A binder for this site on BtuF, the vitamin B12-binding component of a Psychrobacter ABC transporter, has to cover aromatic side chains while accommodating charged groups among them, and most of that surface is built from loops. The structures and outcomes here all come from computation, with nothing measured at the bench.

Target sequence: MLTACHQPITAQKDAQVGNTDNANINIVSPDWGNAATLTAMGYPPIATGDVRVWDRWVGTPELPTSIIDLGIRYQPNAELVAQLPVDLVIDNFFYEHARNLYGDVPSESVMFAAKGDTATWADYTEPTRQLGQLIDEPALAESYITKKSDRYQTGK

Starting minibinder: MDEEIEKEFKKFKKRKPKVSLKDLIFPADMMDEDVKDYSKKVKDKEKLKLIKKLIKQAKKLAKKKTKDSRLRIIVILILVMRLIQKILQ

Structure prediction before any mutation:
Amino acid sequence: MLTACHQPITAQKDAQVGNTDNANINIVSPDWGNAATLTAMGYPPIATGDVRVWDRWVGTPELPTSIIDLGIRYQPNAELVAQLPVDLVIDNFFYEHARNLYGDVPSESVMFAAKGDTATWADYTEPTRQLGQLIDEPALAESYITKKSDRYQTGK
Amino acid sequence: MDEEIEKEFKKFKKRKPKVSLKDLIFPADMMDEDVKDYSKKVKDKEKLKLIKKLIKQAKKLAKKKTKDSRLRIIVILILVMRLIQKILQ
């Protein structure tokens, strides 16, 4: 039984961001680091896991109302996943064991975490740039990084 | 279980993943809450007990800060996720 999170009526495509002839790719990110960053970049995934507790653990950005809840993030609902038009899975190494649910869909690993004992700006910007490259929108990644830098007034 | 931990440790040692100890505590805390949410539906109480022990072990390793603590915590958390996957199916 699906939880209290609402099932979206239709999958939302962000293909109309800007004036482009290309369809946006449909991304599944079961993990929240990738899902939150993609959403903040203006290129949300079509689905992520455990949407029922997003407000508790993540909070911002707010997920689009069209987001599809995969169910448990480390064991997505296989029947649901089989129906999704997934072009690319973006996850991290904690989630690699579940990649077979997506069949032949390509998967890429991006990790949002501090690499040493003290977090650096690069710990955030490097994976954000990876996301930009993976979705073929490097300008969205740079725009988001700039927006975050201006808000905190942190230079590199 | 010890054999599986060592097998996964060797795999991740080659990959040299870089994740701070602080960023490993947060997923361990989330898994504690996941276990609370799932425990009402789970019939395999022995695996649930093992999951709780493994999460506690990971948190203790984070406090010790010994050589390879990060890699061992990563492996333990991966195995916890696999165990949670199994007890839900």

Each round makes replacements in the template, the best design so far. Residues belong to the binder unless attributed to BtuF or the target.

In round 1, the helix 2 combination E33N, D34E and D37S makes predicted binding weaker. In the template, E33, D34 and D37 form salt bridges with BtuF's R56, R73 and R52, respectively. The variant cannot be placed reliably, so it is only an inference that removing two charges and lengthening the third side chain spoils this pairing.

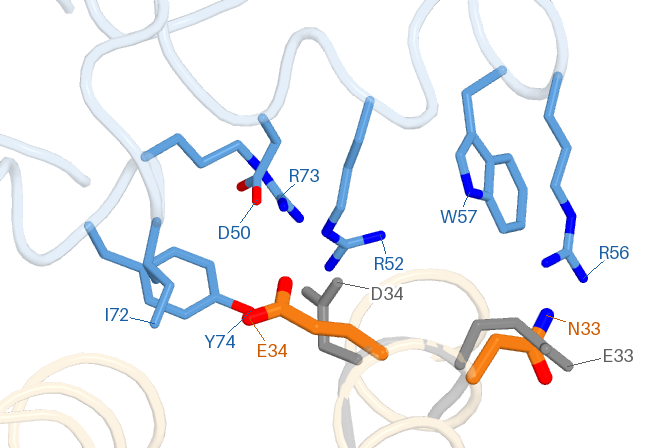
D34E and E33N, overlaid on the template's pose near target R52, R56, W57, R73 and Y74, with old side chains gray, new ones orange and target residues blue. Only one of the repeated predictions is pictured each time, with dashes for its possible hydrogen bonds; the text goes by what most predictions agree on, which may be fewer bonds.

Introduce E33L and I84R in round 2 and what you get is a steep decline in predicted binding. The new contacts are uncertain. Leucine cannot keep the salt bridge to BtuF's R56, and arginine puts a charge where I84, in helix 4, lay against the target's Y74. Either could be costly.

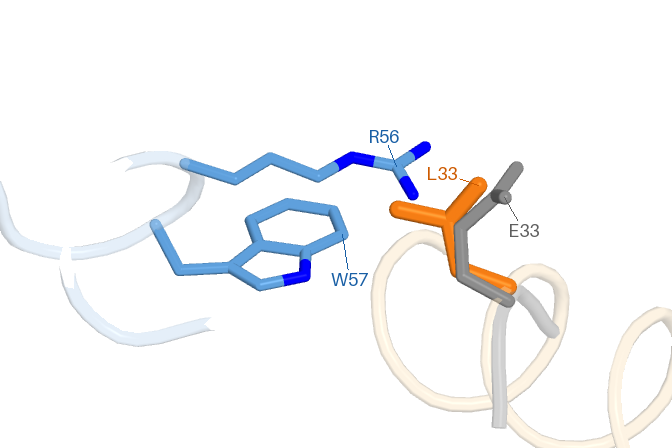
E33L, overlaid on the template's pose beside target R56 and W57.

Round 3 examines I78V in helix 4. Predicted binding is enhanced by it, and the variant becomes the template. Both side chains touch BtuF's F94. Valine, still branched and nonpolar but one carbon smaller, may let the helix settle more comfortably, though the contacts alone do not explain the gain.

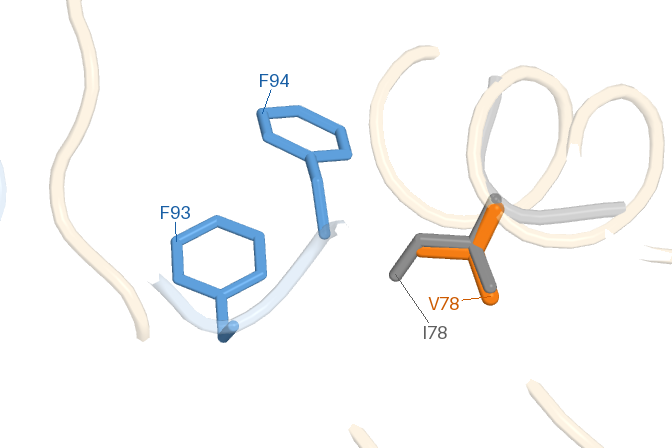
I78V beside target F93 and F94.

With L24F, M31F and M81V in place, the round 4 binder is predicted to fall far short of the template. Beforehand, L24 grazes BtuF's F94, M31 rests on its Y74, and M81 reaches its Y74, F94, Y95 and H97. No dependable pose emerges afterward. The added rings may crowd helix 2, or valine may leave a hollow at helix 4.

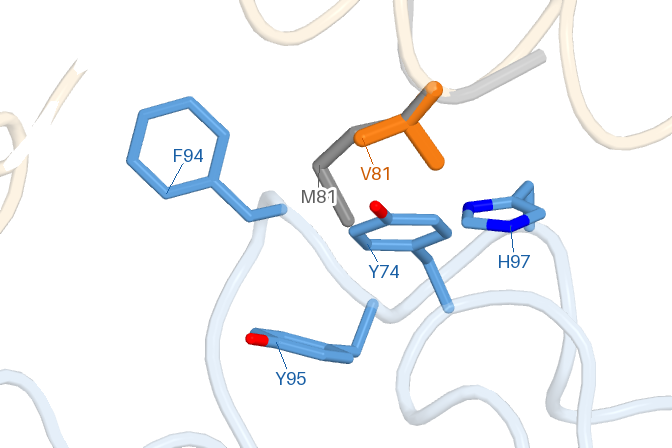
M81V among target Y74, F94, Y95 and H97.

In round 5, pairing M30Q with M81H makes predicted binding much stronger, and both are carried forward. Q30 stays on BtuF's W57 but gives up its W32. H81 keeps the target's Y74, F94 and Y95 while leaving its H97, and V78 now also reaches its F93. A compact polar ring plausibly suits this aromatic cluster, but its contribution cannot be separated from the glutamine's.

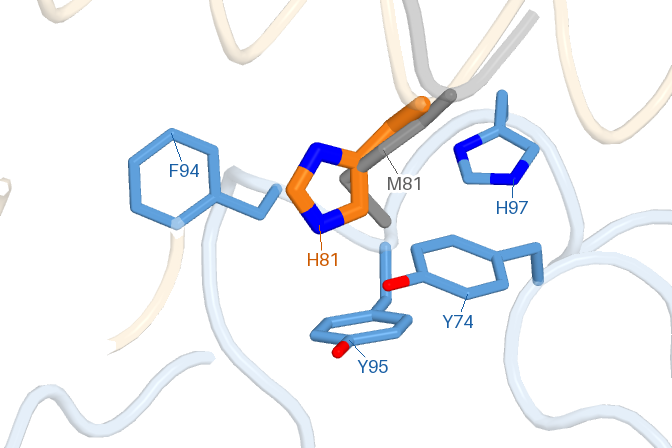
M81H among target Y74, F94, Y95 and H97.

Introduce D23F, P27M and Q85A in round 6 and you get an improvement in predicted binding, so all three join the template. F23 still lies on BtuF's A113 but loses aspartate's hydrogen bond to the backbone of its A114. M27 reaches the target's F94, where proline had no lasting contact. A85 still touches the target's Q75, without glutamine's hydrogen bond or its contact with target H97. Added nonpolar coverage, and perhaps freeing helix 2 of a proline, may outweigh these losses.

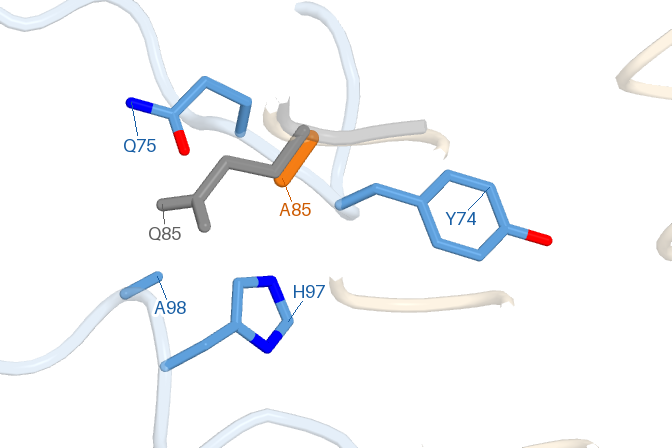
Q85A near target Y74, Q75 and H97.

Round 7 examines V19I, H81R and A85S. Modelled binding is greatly diminished by them. I19, in the loop before helix 2, adds BtuF's F94 to its partners, and S85 and R81 hydrogen-bond to the target's Q75 and Y95, respectively. However, R81 also approaches the target's R73, and repulsion between them may help cancel those gains.

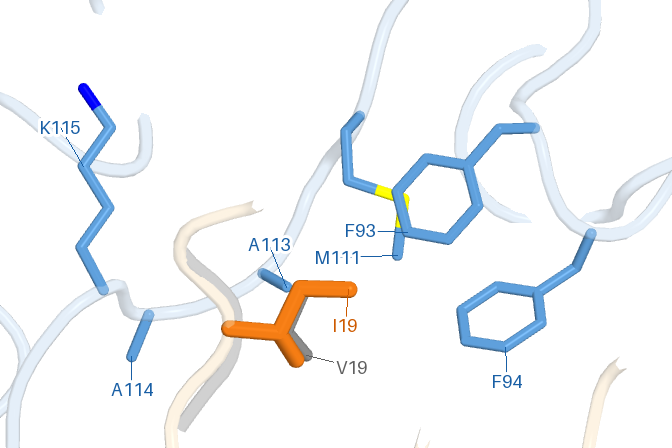
V19I near target F93, F94 and M111.

With E33Q and Y38M in place, the round 8 binder is predicted to roughly match the template, which is kept. Q33 trades the salt bridge with BtuF's R56 for a hydrogen bond and stays on its W57, so a neutral polar group seems workable. M38 gives up tyrosine's contacts with the target's I72 and Y74.

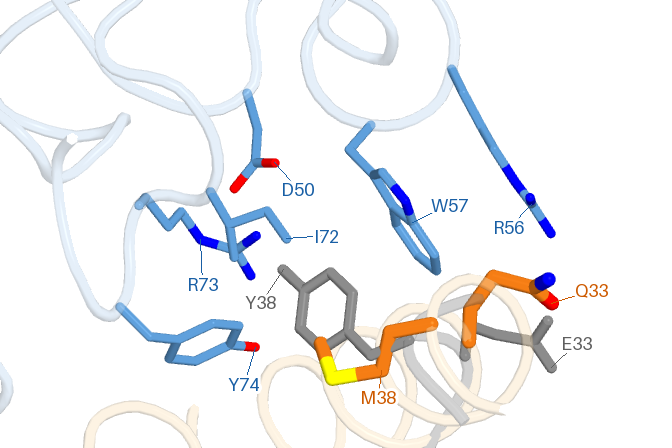
E33Q and Y38M near target R56, W57, I72 and Y74.

In round 9, combining P17V with M31Y makes predicted binding weaker. Loop position 17 stays on BtuF's F93 and position 31 on its Y74, but Y38 loses that tyrosine as other contacts shift. The bulkier Y31 may be displacing its neighbors, or the loop may miss proline's rigidity.

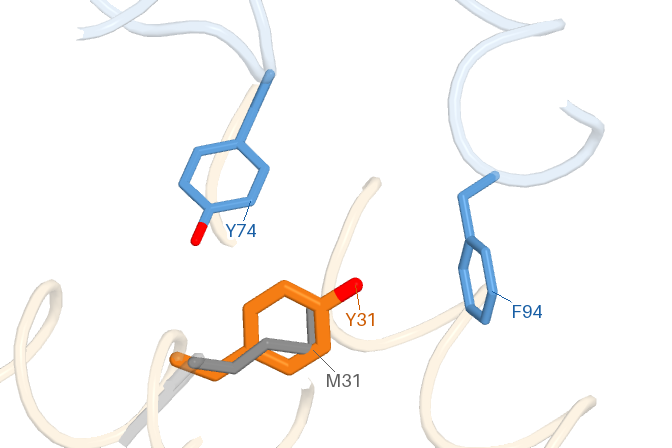
M31Y beside target Y74 and F94.

Introduce P17E in round 10 and you get no real shift in predicted binding, so the template stands. Glutamate keeps the contact with BtuF's F93 despite lying near its similarly charged E96. Proline therefore seems dispensable here.

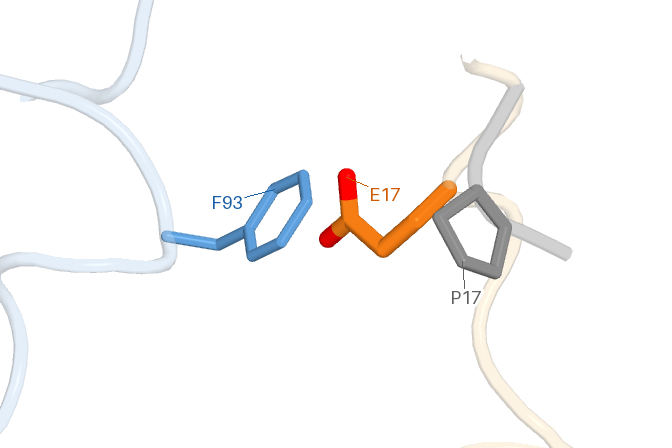
P17E beside target F93.

Round 11 examines K18Y and R70Q. Computed binding is diminished by the pair. Y18 leans on BtuF's K115 as lysine did. In helix 4, Q70 loses both the salt bridge to the target's D117 and the hydrogen bond to its K115 backbone. That is the most visible loss, but either replacement could be responsible.

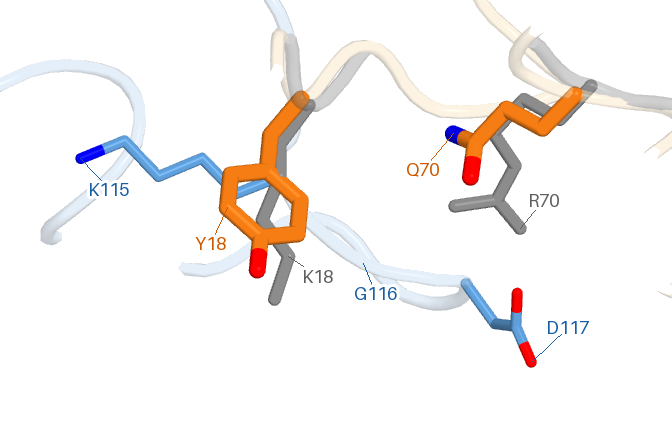
K18Y and R70Q near target K115, G116 and D117.

With V78M, H81R and Q89M in place, the round 12 binder is expected to underperform the template by a wide margin. M78 keeps BtuF's F94 but loses its F93, and the terminal M89 lets go of its Q75. R81 again nears the target's R73 and no longer nestles against its F94 and Y95, though it hydrogen-bonds to that phenylalanine's backbone. Poorer packing may compound the repulsion.

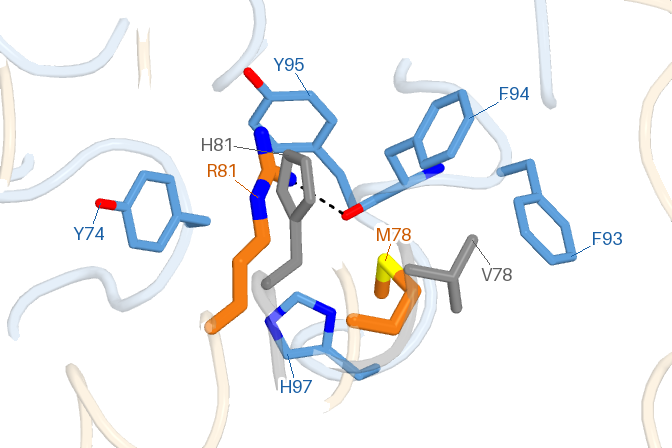
H81R and V78M among target Y74, F93, F94 and Y95.

In round 13, H81R alone makes predicted binding weaker. Arginine retains histidine's aromatic partners and hydrogen-bonds to BtuF's Y95, but brings positive charge close to its R73. M31 also loses the target's Y74, and R70 its backbone hydrogen bond. Charge and length are the likely liabilities, and the larger declines in rounds 7 and 12 suggest that the accompanying replacements added harm.

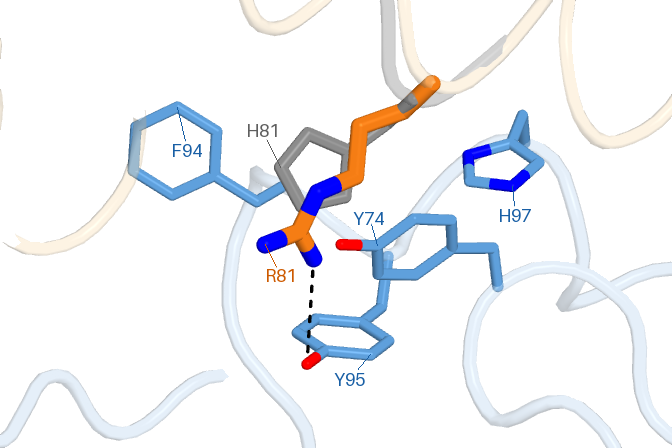
H81R among target Y74, F94, Y95 and H97.

Introduce M31F in round 14 and what you get is a large decline in predicted binding. Phenylalanine keeps BtuF's Y74 and adds its F94, while R70 loses its hydrogen bond to the target's K115 backbone. These contacts hardly explain so large an effect. Since every variant with a ring at 31 has fared worse, methionine's flexibility may matter to the fit.

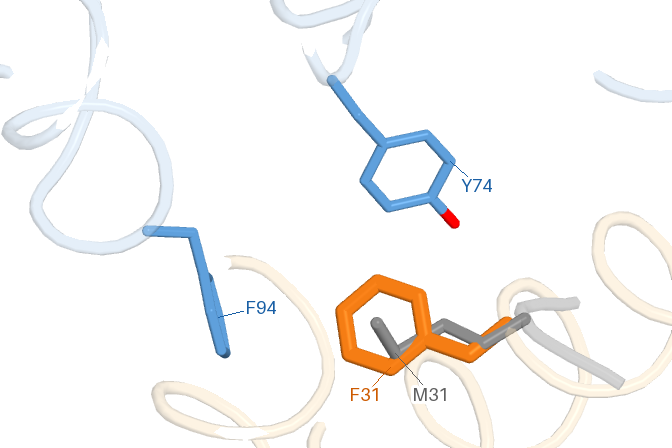
M31F beside target Y74 and F94.

Round 15 examines F12Y and F26L. Predicted binding is essentially unaffected, and neither is adopted. Y12 in helix 1 still meets BtuF's F93, and L26 in helix 2 its W57. Each apparently supplies enough nonpolar surface to stand in for phenylalanine.

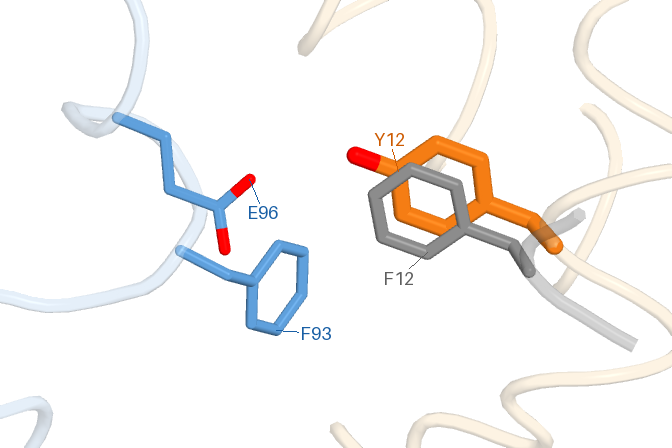
F12Y near target F93 and E96.

With L24F and Y38F in place, the round 16 binder is predicted to underperform the template. F24, like leucine, only brushes BtuF's F94, while F38 keeps its I72 but loses its Y74. Round 8 tolerated a greater loss of contact at 38, which hints that unproductive bulk at 24 is the problem.

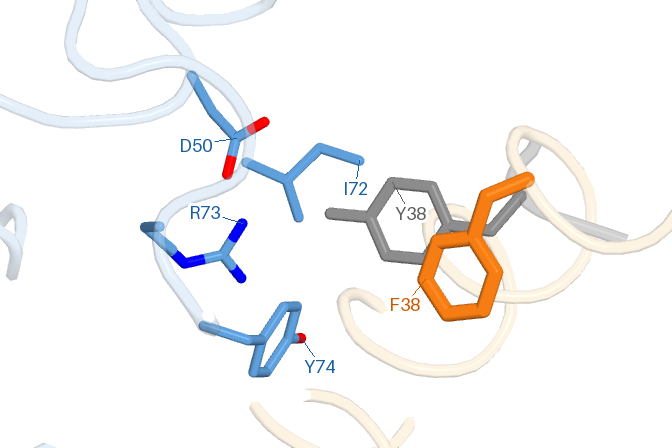
Y38F near target D50, I72, R73 and Y74.

In round 17, R70H makes predicted binding little different, and the template stays. Histidine loses arginine's links to BtuF's D117 and K115 backbone, while S20 picks up a contact with that lysine. Those links seem expendable, so their loss alone may not explain round 11.

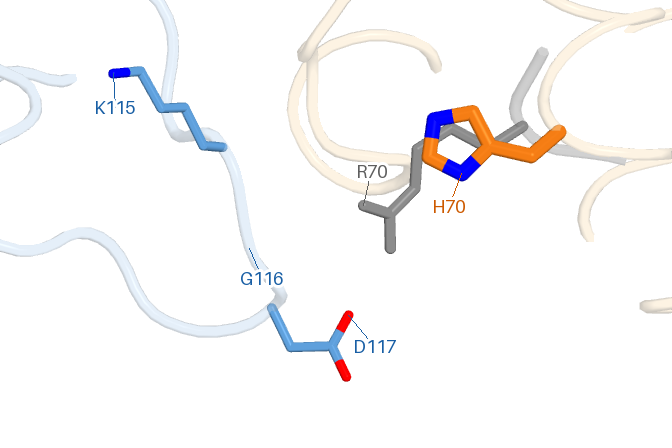
R70H near target K115, G116 and D117.

The best design is the one from round 6, which carries D23F, P27M, M30Q, I78V, M81H and Q85A and is predicted to bind far better than the start.

Final sequence: MDEEIEKEFKKFKKRKPKVSLKFLIFMADQMDEDVKDYSKKVKDKEKLKLIKKLIKQAKKLAKKKTKDSRLRIIVILVLVHRLIAKILQ

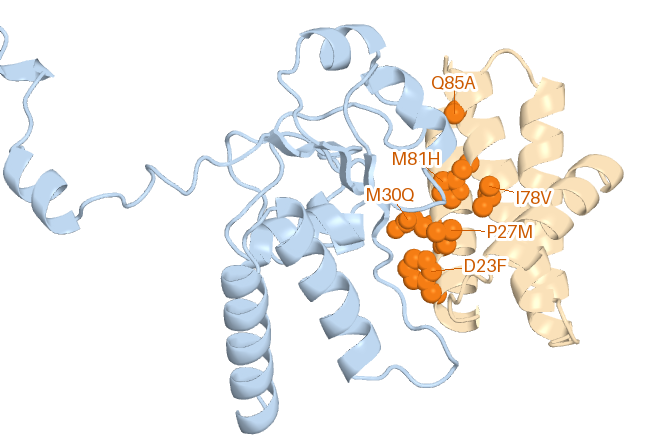
The final complex, with the target pale blue, the binder pale orange and side chains that differ from the start as orange spheres.

The predictions favor a binder that covers BtuF's Y74, F93, F94 and Y95 with compact or flexible side chains: valine at 78, histidine at 81, and methionine at 27 and 31. Of the adopted replacements, only I78V is shown to help alone; H81 arrives with Q30, and M27 with F23 and A85. Around this core, the favored design faces the target's arginines with acids at 33, 34 and 37, and pairs the S20 backbone with that of the target's A114. Positions 12, 17, 26, 38 and 70 allow some variation, and glutamine appears acceptable at 33. The predictions argue against aromatic rings at 31 and arginine at 81 and, less directly, against extra bulk at 24, positive charge at 84, and removing several acids from helix 2 at once.